# Substitutions in a minibinder against a bacterial MAPEG family protein

Target, a bacterial MAPEG family protein: MSNTAIALLGFTSWTLLLASTIAMMRGFLSMKGDHALNSYSPDGADVSAFSNRLCRAHANCLENLPLFAVIGLYALITQQTSALDSLALVLLAARIGQSTIHLISTSVVAVMLRASFFSVQLGLMAWFIFNLI

Starting binder, 78 residues: KRRRERTRREIEIIKEILLAILKSIIKSGGFSPKDTKFLIFLFFFVPFFPEAIFDYVYDDDDDDEEEEEKIEEFAEWF

Predicted complex (target, then binder):
């Protein structure tokens, strides 16, 4: 399996993990009677500060998954994974790093570090597109 | 002002982290010369984002509340 395919599935799996964690937290809280099933705010702020960070981190992954998915799938379908393969795992590592920092902290340093990791991802996606055109 | 100085030192730490990451990636090997040049170029420009955020957030005329609002504004994007 190419590094492009590994990174694509890895990005998707990471996003799925975050979404699953949100769903399990909400299910557990509802079974305890702490929240009605139909009461949850989309941003998670009604539950806890951590729930808010988790929901925001998931949203950021979900907003960017289509960008990488289109690039990666196009490369796979057209047999051009060589345009991505050497750097695809760097993109995945930066995404996991960004999300992890988001879950851990809201400090100014954390925001700046998240911005740095995100810019690496944007630069890589632009590079991949350039290599595919 | 003390917050500004602390944040300045923290930005220098971020730059060191990014450089260490770049060195680790390049040391792992297996990259074409083209990809290696692109990684170096990319990591050279990445620290400009923390610098730009710093300059925007820490305006001399802003109070602590205004600085906090500006950080929250940027946090929405990342």
């Amino acid at each position: 399996m190419s590094n492009t395919a590994i990174a694509l599935l890895g990005f998707t799996s990471w996003t799925l993990l975050l979404a699953s964690t949100i769903a399990m937290m909400r299910g557990f809280l509802s079974m305890k009677g702490d929240h009605a099933l139909n009461s949850y705010s989309p941003d998670g702020a009604d539950v806890s500060a951590f729930s808010n960070r988790l929901c925001r981190a998931h949203a950021n992954c979900l907003e960017n998954l289509p960008l990488f998915a289109v690039i990666g799938l196009y490369a796979l379908i057209t047999q051009q994974t060589s345009a991505l393969d050497s750097l695809a795992l760097v993109l995945l590592a930066a995404r996991i790093g960004q999300s992890t920092i988001h879950l851990i902290s809201t400090s100014v340093v954390a925001v700046m570090l998240r911005a740095s990791f995100f810019s690496v991802q944007l630069g890589l996606m632009a590079w991949f597109i350039f290599n595919l055109i | 002002k003390r917050r500004r100085e602390r944040t300045r030192r923290e930005i220098e730490i971020i730059k060191e982290i990014l450089l260490a990451i770049l060195k680790s990636i390049i040391k792992s090997g297996g990259f074409s010369p083209k990809d290696t040049k692109f990684l170096i170029f990319l990591f050279f420009f990445v620290p400009f984002f923390p610098e730009a955020i710093f300059d925007y957030v820490y305006d001399d005329d802003d109070d602590d509340e205004e600085e906090e609002e500006k950080i929250e504004e940027f946090a929405e994007w990342f």

All structures and binding outcomes here were predicted, not measured.

## 1. E10F, I11R, I53E

Binder E10 lay against target V109, while I11 and I53, on the first and second helices, flanked target M112. For this mutant, the model expected binding to fall sharply from that of the parent, the starting design. No reliable pose emerged. Two charges beside a methionine were a plausible cause, though the three substitutions were not separated.

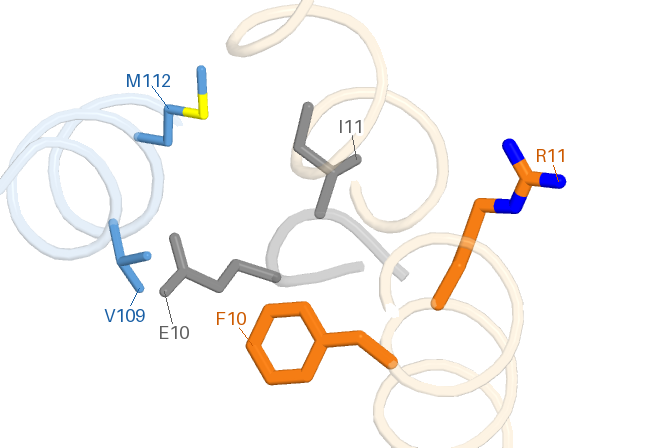
E10F and I11R overlaid on the parent's pose near target V109 and M112, with old side chains gray, new ones orange and target residues blue. The close-ups each come from a single predicted structure, whose polar contacts are dashed; some don't hold up in repeat predictions, and the text doesn't count them.

## 2. F78E

The binder's last residue, F78, rested against target R114, A115 and F118, its backbone hydrogen-bonded to Q98. With F78E, the predicted complex was far less stable and its arrangement uncertain. Glutamate probably could not replace the ring's nonpolar contacts, even with an arginine nearby.

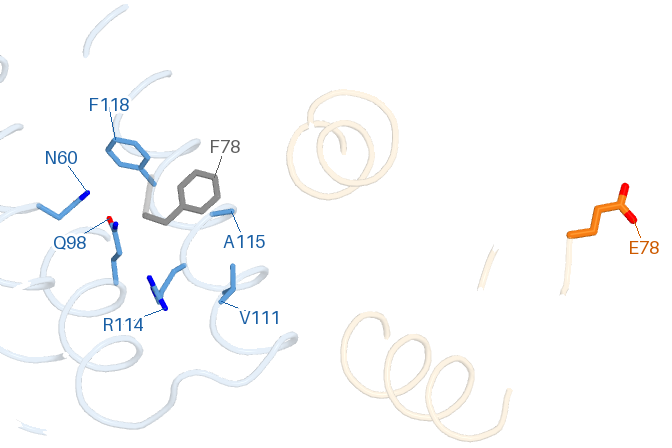
F78E overlaid on the parent's pose near target Q98, R114, A115 and F118.

## 3. I25E

I25, on the binder's first helix, touched target V90. On this prediction, I25E would make binding much weaker. The mutant could not be placed with confidence, likely because a carboxylate pressed against valine gives up water and finds no polar partner.

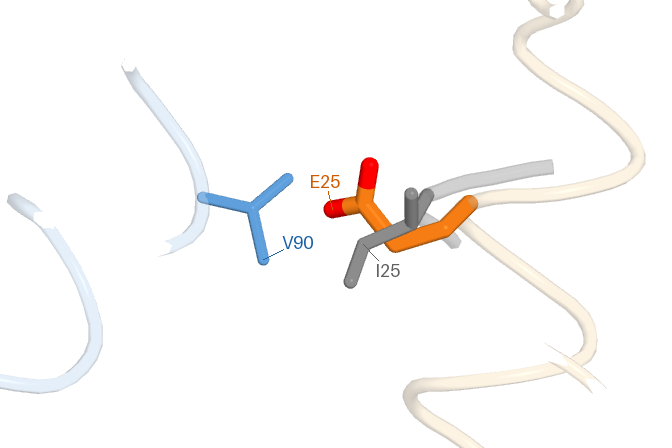
I25E beside target V90.

## 4. F38L, E76D

Binder F38 covered target G123, L124 and W127, and E76, on the third helix, formed a salt bridge with target R56. For this pair, the model expected binding to fall. No dependable pose showed whether the smaller hydrophobe or the shorter acid mattered more.

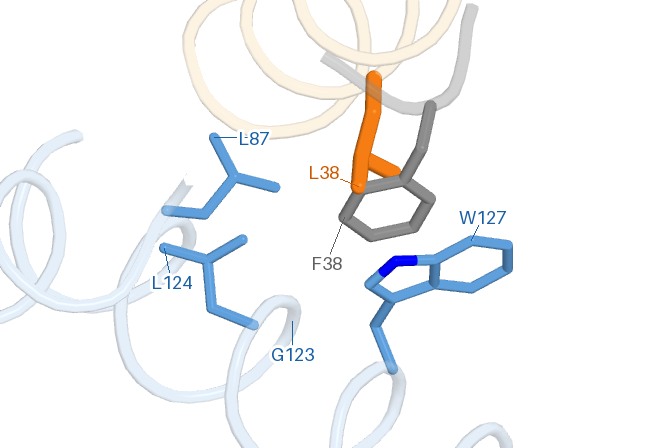
F38L with target L87, G123, L124 and W127.

## 5. D35A, L39V, F78Y

Binder D35 hydrogen-bonded to target S86 and W127 and, like L39, touched target L87; F78 sat by target A115 and F118. Given these substitutions, the modelled complex was far less stable, with no settled geometry. Alanine could not make the aspartate's side-chain hydrogen bonds, but the shorter valine or the added hydroxyl might also have contributed.

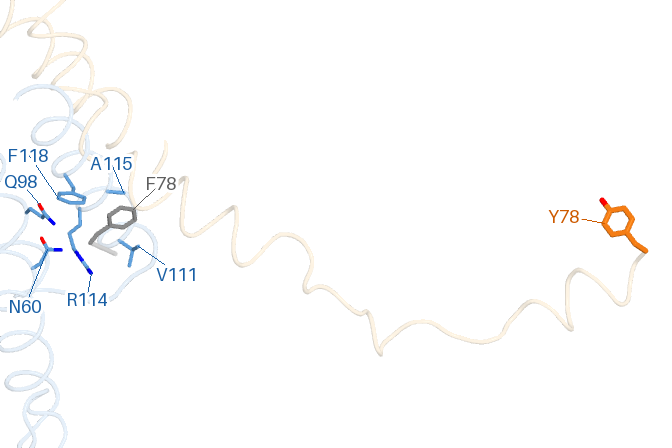
F78Y overlaid on the parent's pose near target R114, A115 and F118.

## 6. F49S, I71Y

Binder F49 met target S119, and I71 met target V108. On this prediction, F49S with I71Y would make binding weaker. The pose was unresolved, so lost surface at binder position 49 and crowding at 71 both remained possible explanations.

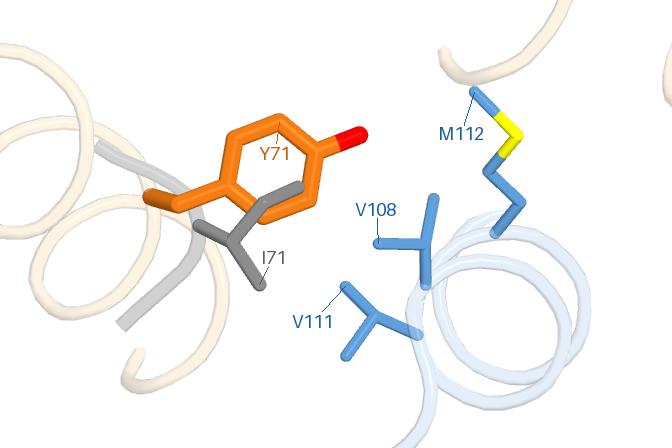
I71Y near target V108, V111 and M112.

## 7. D35N, F38Y, F78K

Binder D35 and F38 both engaged target W127, while F78 leaned on target R114, A115 and F118. For this mutant, the model expected binding to fall steeply and offered no trustworthy pose. Lysine beside the target's arginine seemed a poor match, although the other two substitutions could have shared the blame.

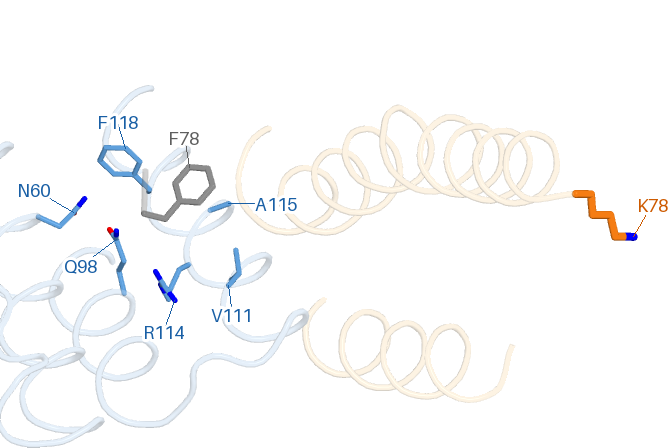
F78K overlaid on the parent's pose near target R114, A115 and F118.

## 8. F49L, F54Y, F78W

Binder F49 contacted target S119, F54 grazed target M112, and F78 adjoined target F118. Once the binder acquired all three substitutions, the complex was predicted to be less stable. Its structure was too uncertain to reveal a cause; the larger tryptophan may have fitted poorly.

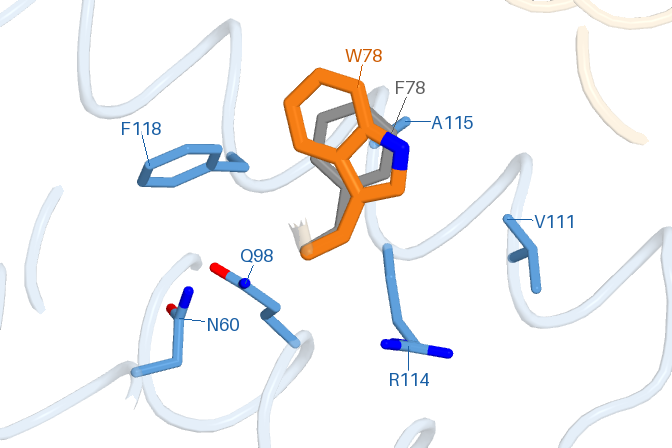
F78W near target Q98, R114, A115 and F118.

## 9. D35Q, L39K

Binder D35 and L39 shared target L87, with D35 also hydrogen-bonding to target S86 and W127. On this prediction, the pair would make binding much weaker. No convincing pose formed. A charge against leucine, or a longer side chain misplacing the hydrogen bonds, could have been responsible.

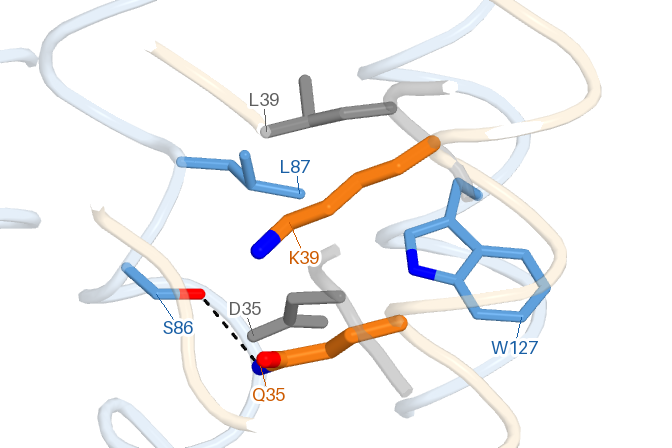
D35Q and L39K with target S86, L87 and W127.

## 10. T7V, F31L, E76R

Binder T7 touched target M112, F31 in a loop lay against target S86 and L87, and E76 paired with target R56. For this mutant, the model expected binding to rise greatly, and it became the parent.

V7 reached target V108 as well as M112, L31 kept both loop contacts, and R76 only brushed R56. Elsewhere, binder L42 gained target G123 and F54 settled against M112, while F38 lost L124. Valine plausibly suited the nonpolar patch better than threonine, but no substitution was isolated. The salt bridge appeared dispensable in this combination.

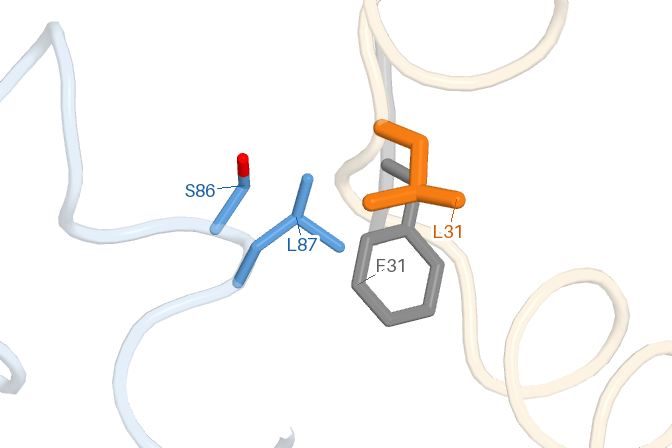
F31L beside target S86 and L87.

## 11. F78M

In the new parent, F78 still contacted target Q98, R114, A115 and F118. With F78M, the predicted complex was about as stable as before, and the parent was retained.

M78 lost F118 but kept the other contacts and added a backbone hydrogen bond to R114; binder V7 slipped off target V108. A flexible, nonpolar side chain apparently could stand in for the ring.

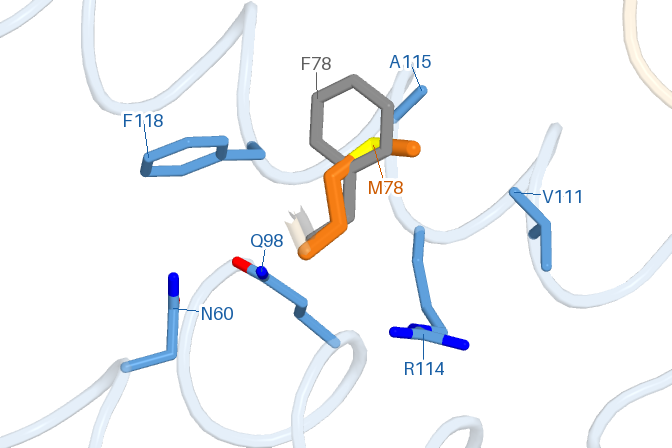
F78M near target Q98, R114, A115 and F118.

## 12. F38Y, L42F, F78P

Binder F38 touched target G123 and W127, L42 spanned target V120, G123 and L124, and F78 donated or accepted a backbone hydrogen bond at target Q98. On this prediction, the three substitutions would make binding far weaker. The pose was unreliable. Proline may have distorted the terminal backbone, or the bulkier residues may have crowded the target helix.

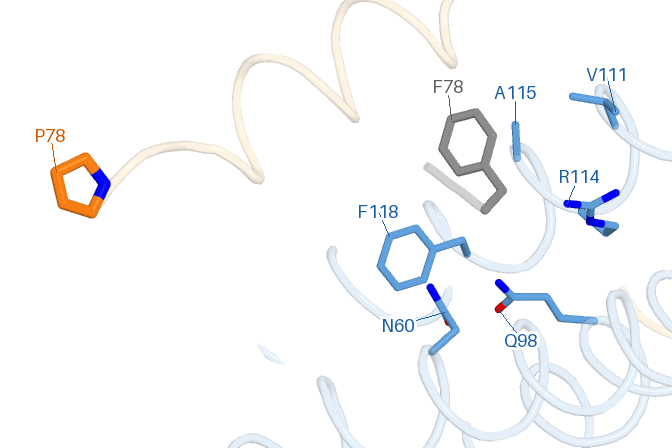
F78P overlaid on the parent's pose near target Q98, R114, A115 and F118.

## 13. F43S

F43, on the binder's second helix, lay against target V120. For F43S, the model expected binding to fall sharply.

S43 made no lasting target contact. Binder V7 lost target M112, I21 lost F117, and L18 moved from S116 to L113 and F117, although F38 regained L124. These shifts suggested that the ring had also helped position the first helix.

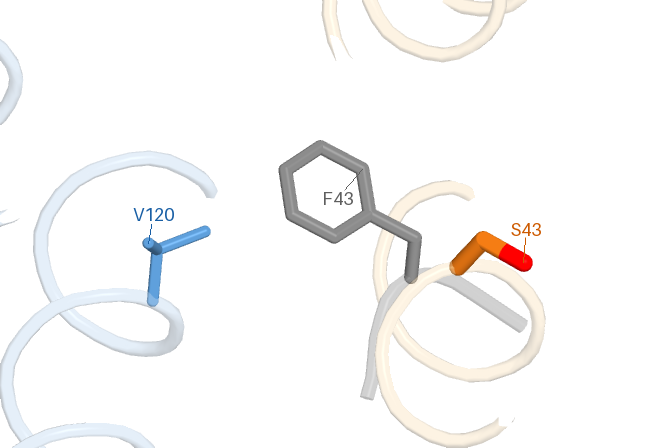
F43S beside target V120.

## 14. A75D

A75, on the binder's third helix, made a backbone hydrogen bond to target R114. With A75D, the modelled complex was more stable, and this mutant became the parent.

D75 formed a salt bridge with R114, a hydrogen bond to target H102 and a backbone hydrogen bond to target R56. Binder F74 and F78 gained target V111, and F78 added a backbone bond to R114, while I14 lost V109 and V46 lost V120. The acid likely succeeded because, unlike at binder position 25, complementary partners surrounded it.

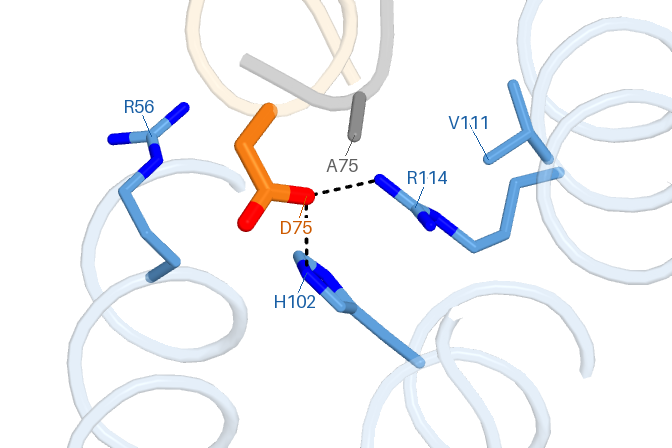
A75D among target R56, H102, V111 and R114.

## 15. E16A

E16, on the binder's first helix, had no persistent target contact. On this prediction, E16A would leave binding essentially unchanged, so it was not adopted. Alanine also stayed clear of the target, consistent with a position outside the interface.

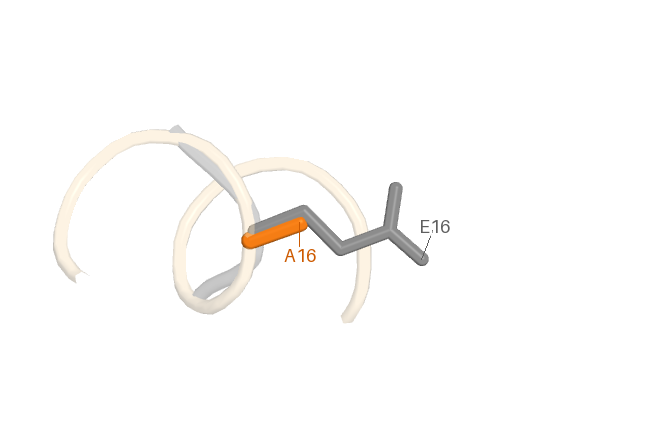
E16A, with no target residue close enough to draw.

## 16. K1S, W77L

Binder K1 made no regular contact with the target, and W77 hydrogen-bonded to target N60 through its backbone. For this pair, the model expected binding to rise, and both substitutions were carried forward.

S1 remained uninvolved, L77 kept the N60 bond, and binder D75 lost its backbone bond to target R56. The contacts did not explain the gain.

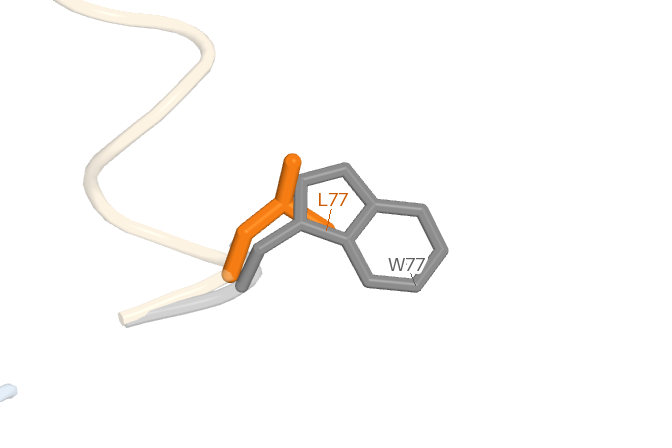
W77L, with no target residue close enough to draw.

## 17. K34R

Binder K34 lay along target W127 and hydrogen-bonded to N131. Given K34R, the predicted complex was about as stable as before, and the parent stood. Arginine preserved both contacts, presumably because it too offered a long chain ending in hydrogen-bond donors.

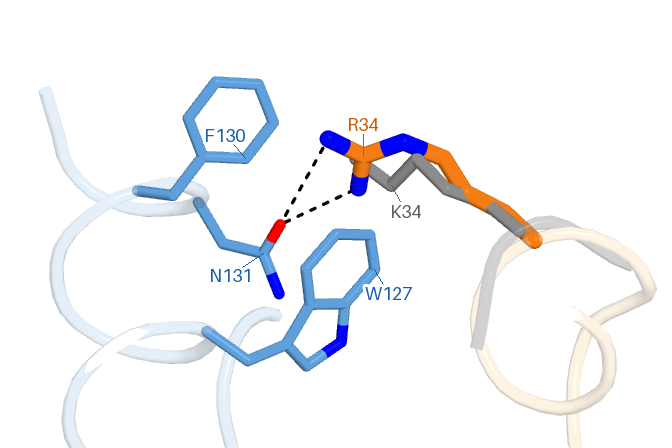
K34R near target W127, F130 and N131.

## 18. D35E, F49L, I71V

Binder D35 hydrogen-bonded to target S86 and W127 and touched L87, F49 met target S119, and I71 met target V108. On this prediction, the mutant would bind more weakly, so the parent was kept.

E35 retained S86 and L87 but lost W127, L49 shifted to target A115, and V71 stayed on V108. Binder I53 and F74 lost target V111, while D75 traded its R56 contact for T106, V111 and a backbone bond to R114. The missing W127 bond and the looser hydrophobic cover on V111 may both have counted.

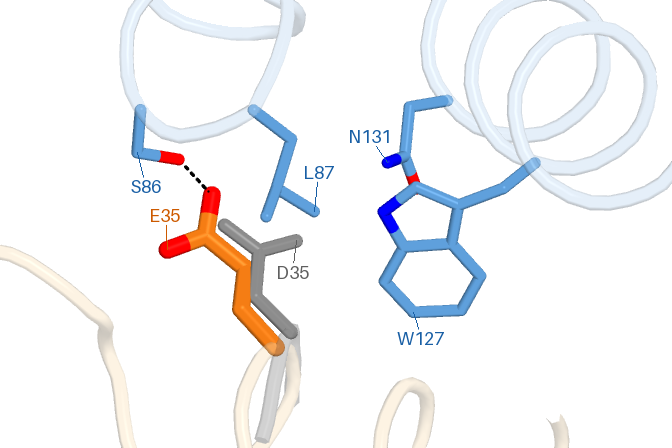
D35E with target S86, L87, W127 and N131.

## The resulting design

The best design, mutant 16, carried K1S, T7V, F31L, A75D, E76R and W77L. It was predicted to bind far better than the start, with a confidently modelled interface.

Final binder: SRRRERVRREIEIIKEILLAILKSIIKSGGLSPKDTKFLIFLFFFVPFFPEAIFDYVYDDDDDDEEEEEKIEEFDRLF

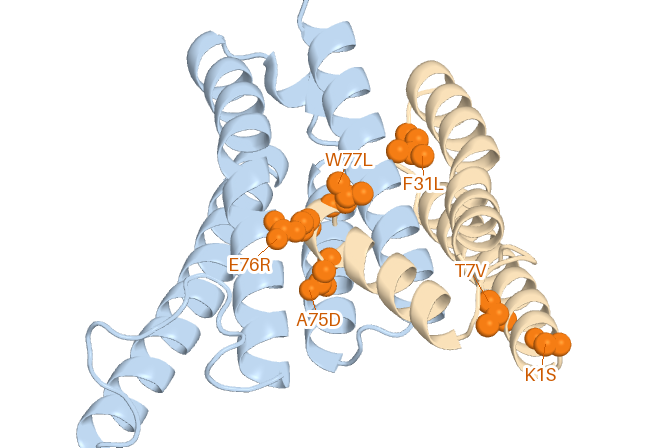
The final complex, with the target pale blue, the binder pale orange and side chains that differ from the start as orange spheres.

The predictions favored a largely nonpolar face along the target helix from V108 to W127. Binder V7, I11, I14, I53 and F54 gathered around target M112, while F38, L42 and F43 covered the stretch from target V120 to W127. Single substitutions most clearly supported hydrophobic side chains at binder positions 25, 43 and 78, with phenylalanine or methionine serving at 78.

Polar residues were favored where the target supplied partners: aspartate at binder position 75 for target R114 and H102, and lysine or arginine at 34 for target W127 and N131. Aspartate at 35 also seemed worth keeping for target S86 and W127, although its replacements were only tried in combinations. The predictions argued against acids at binder positions 25 and 78, and against shrinking F43 to a small polar residue.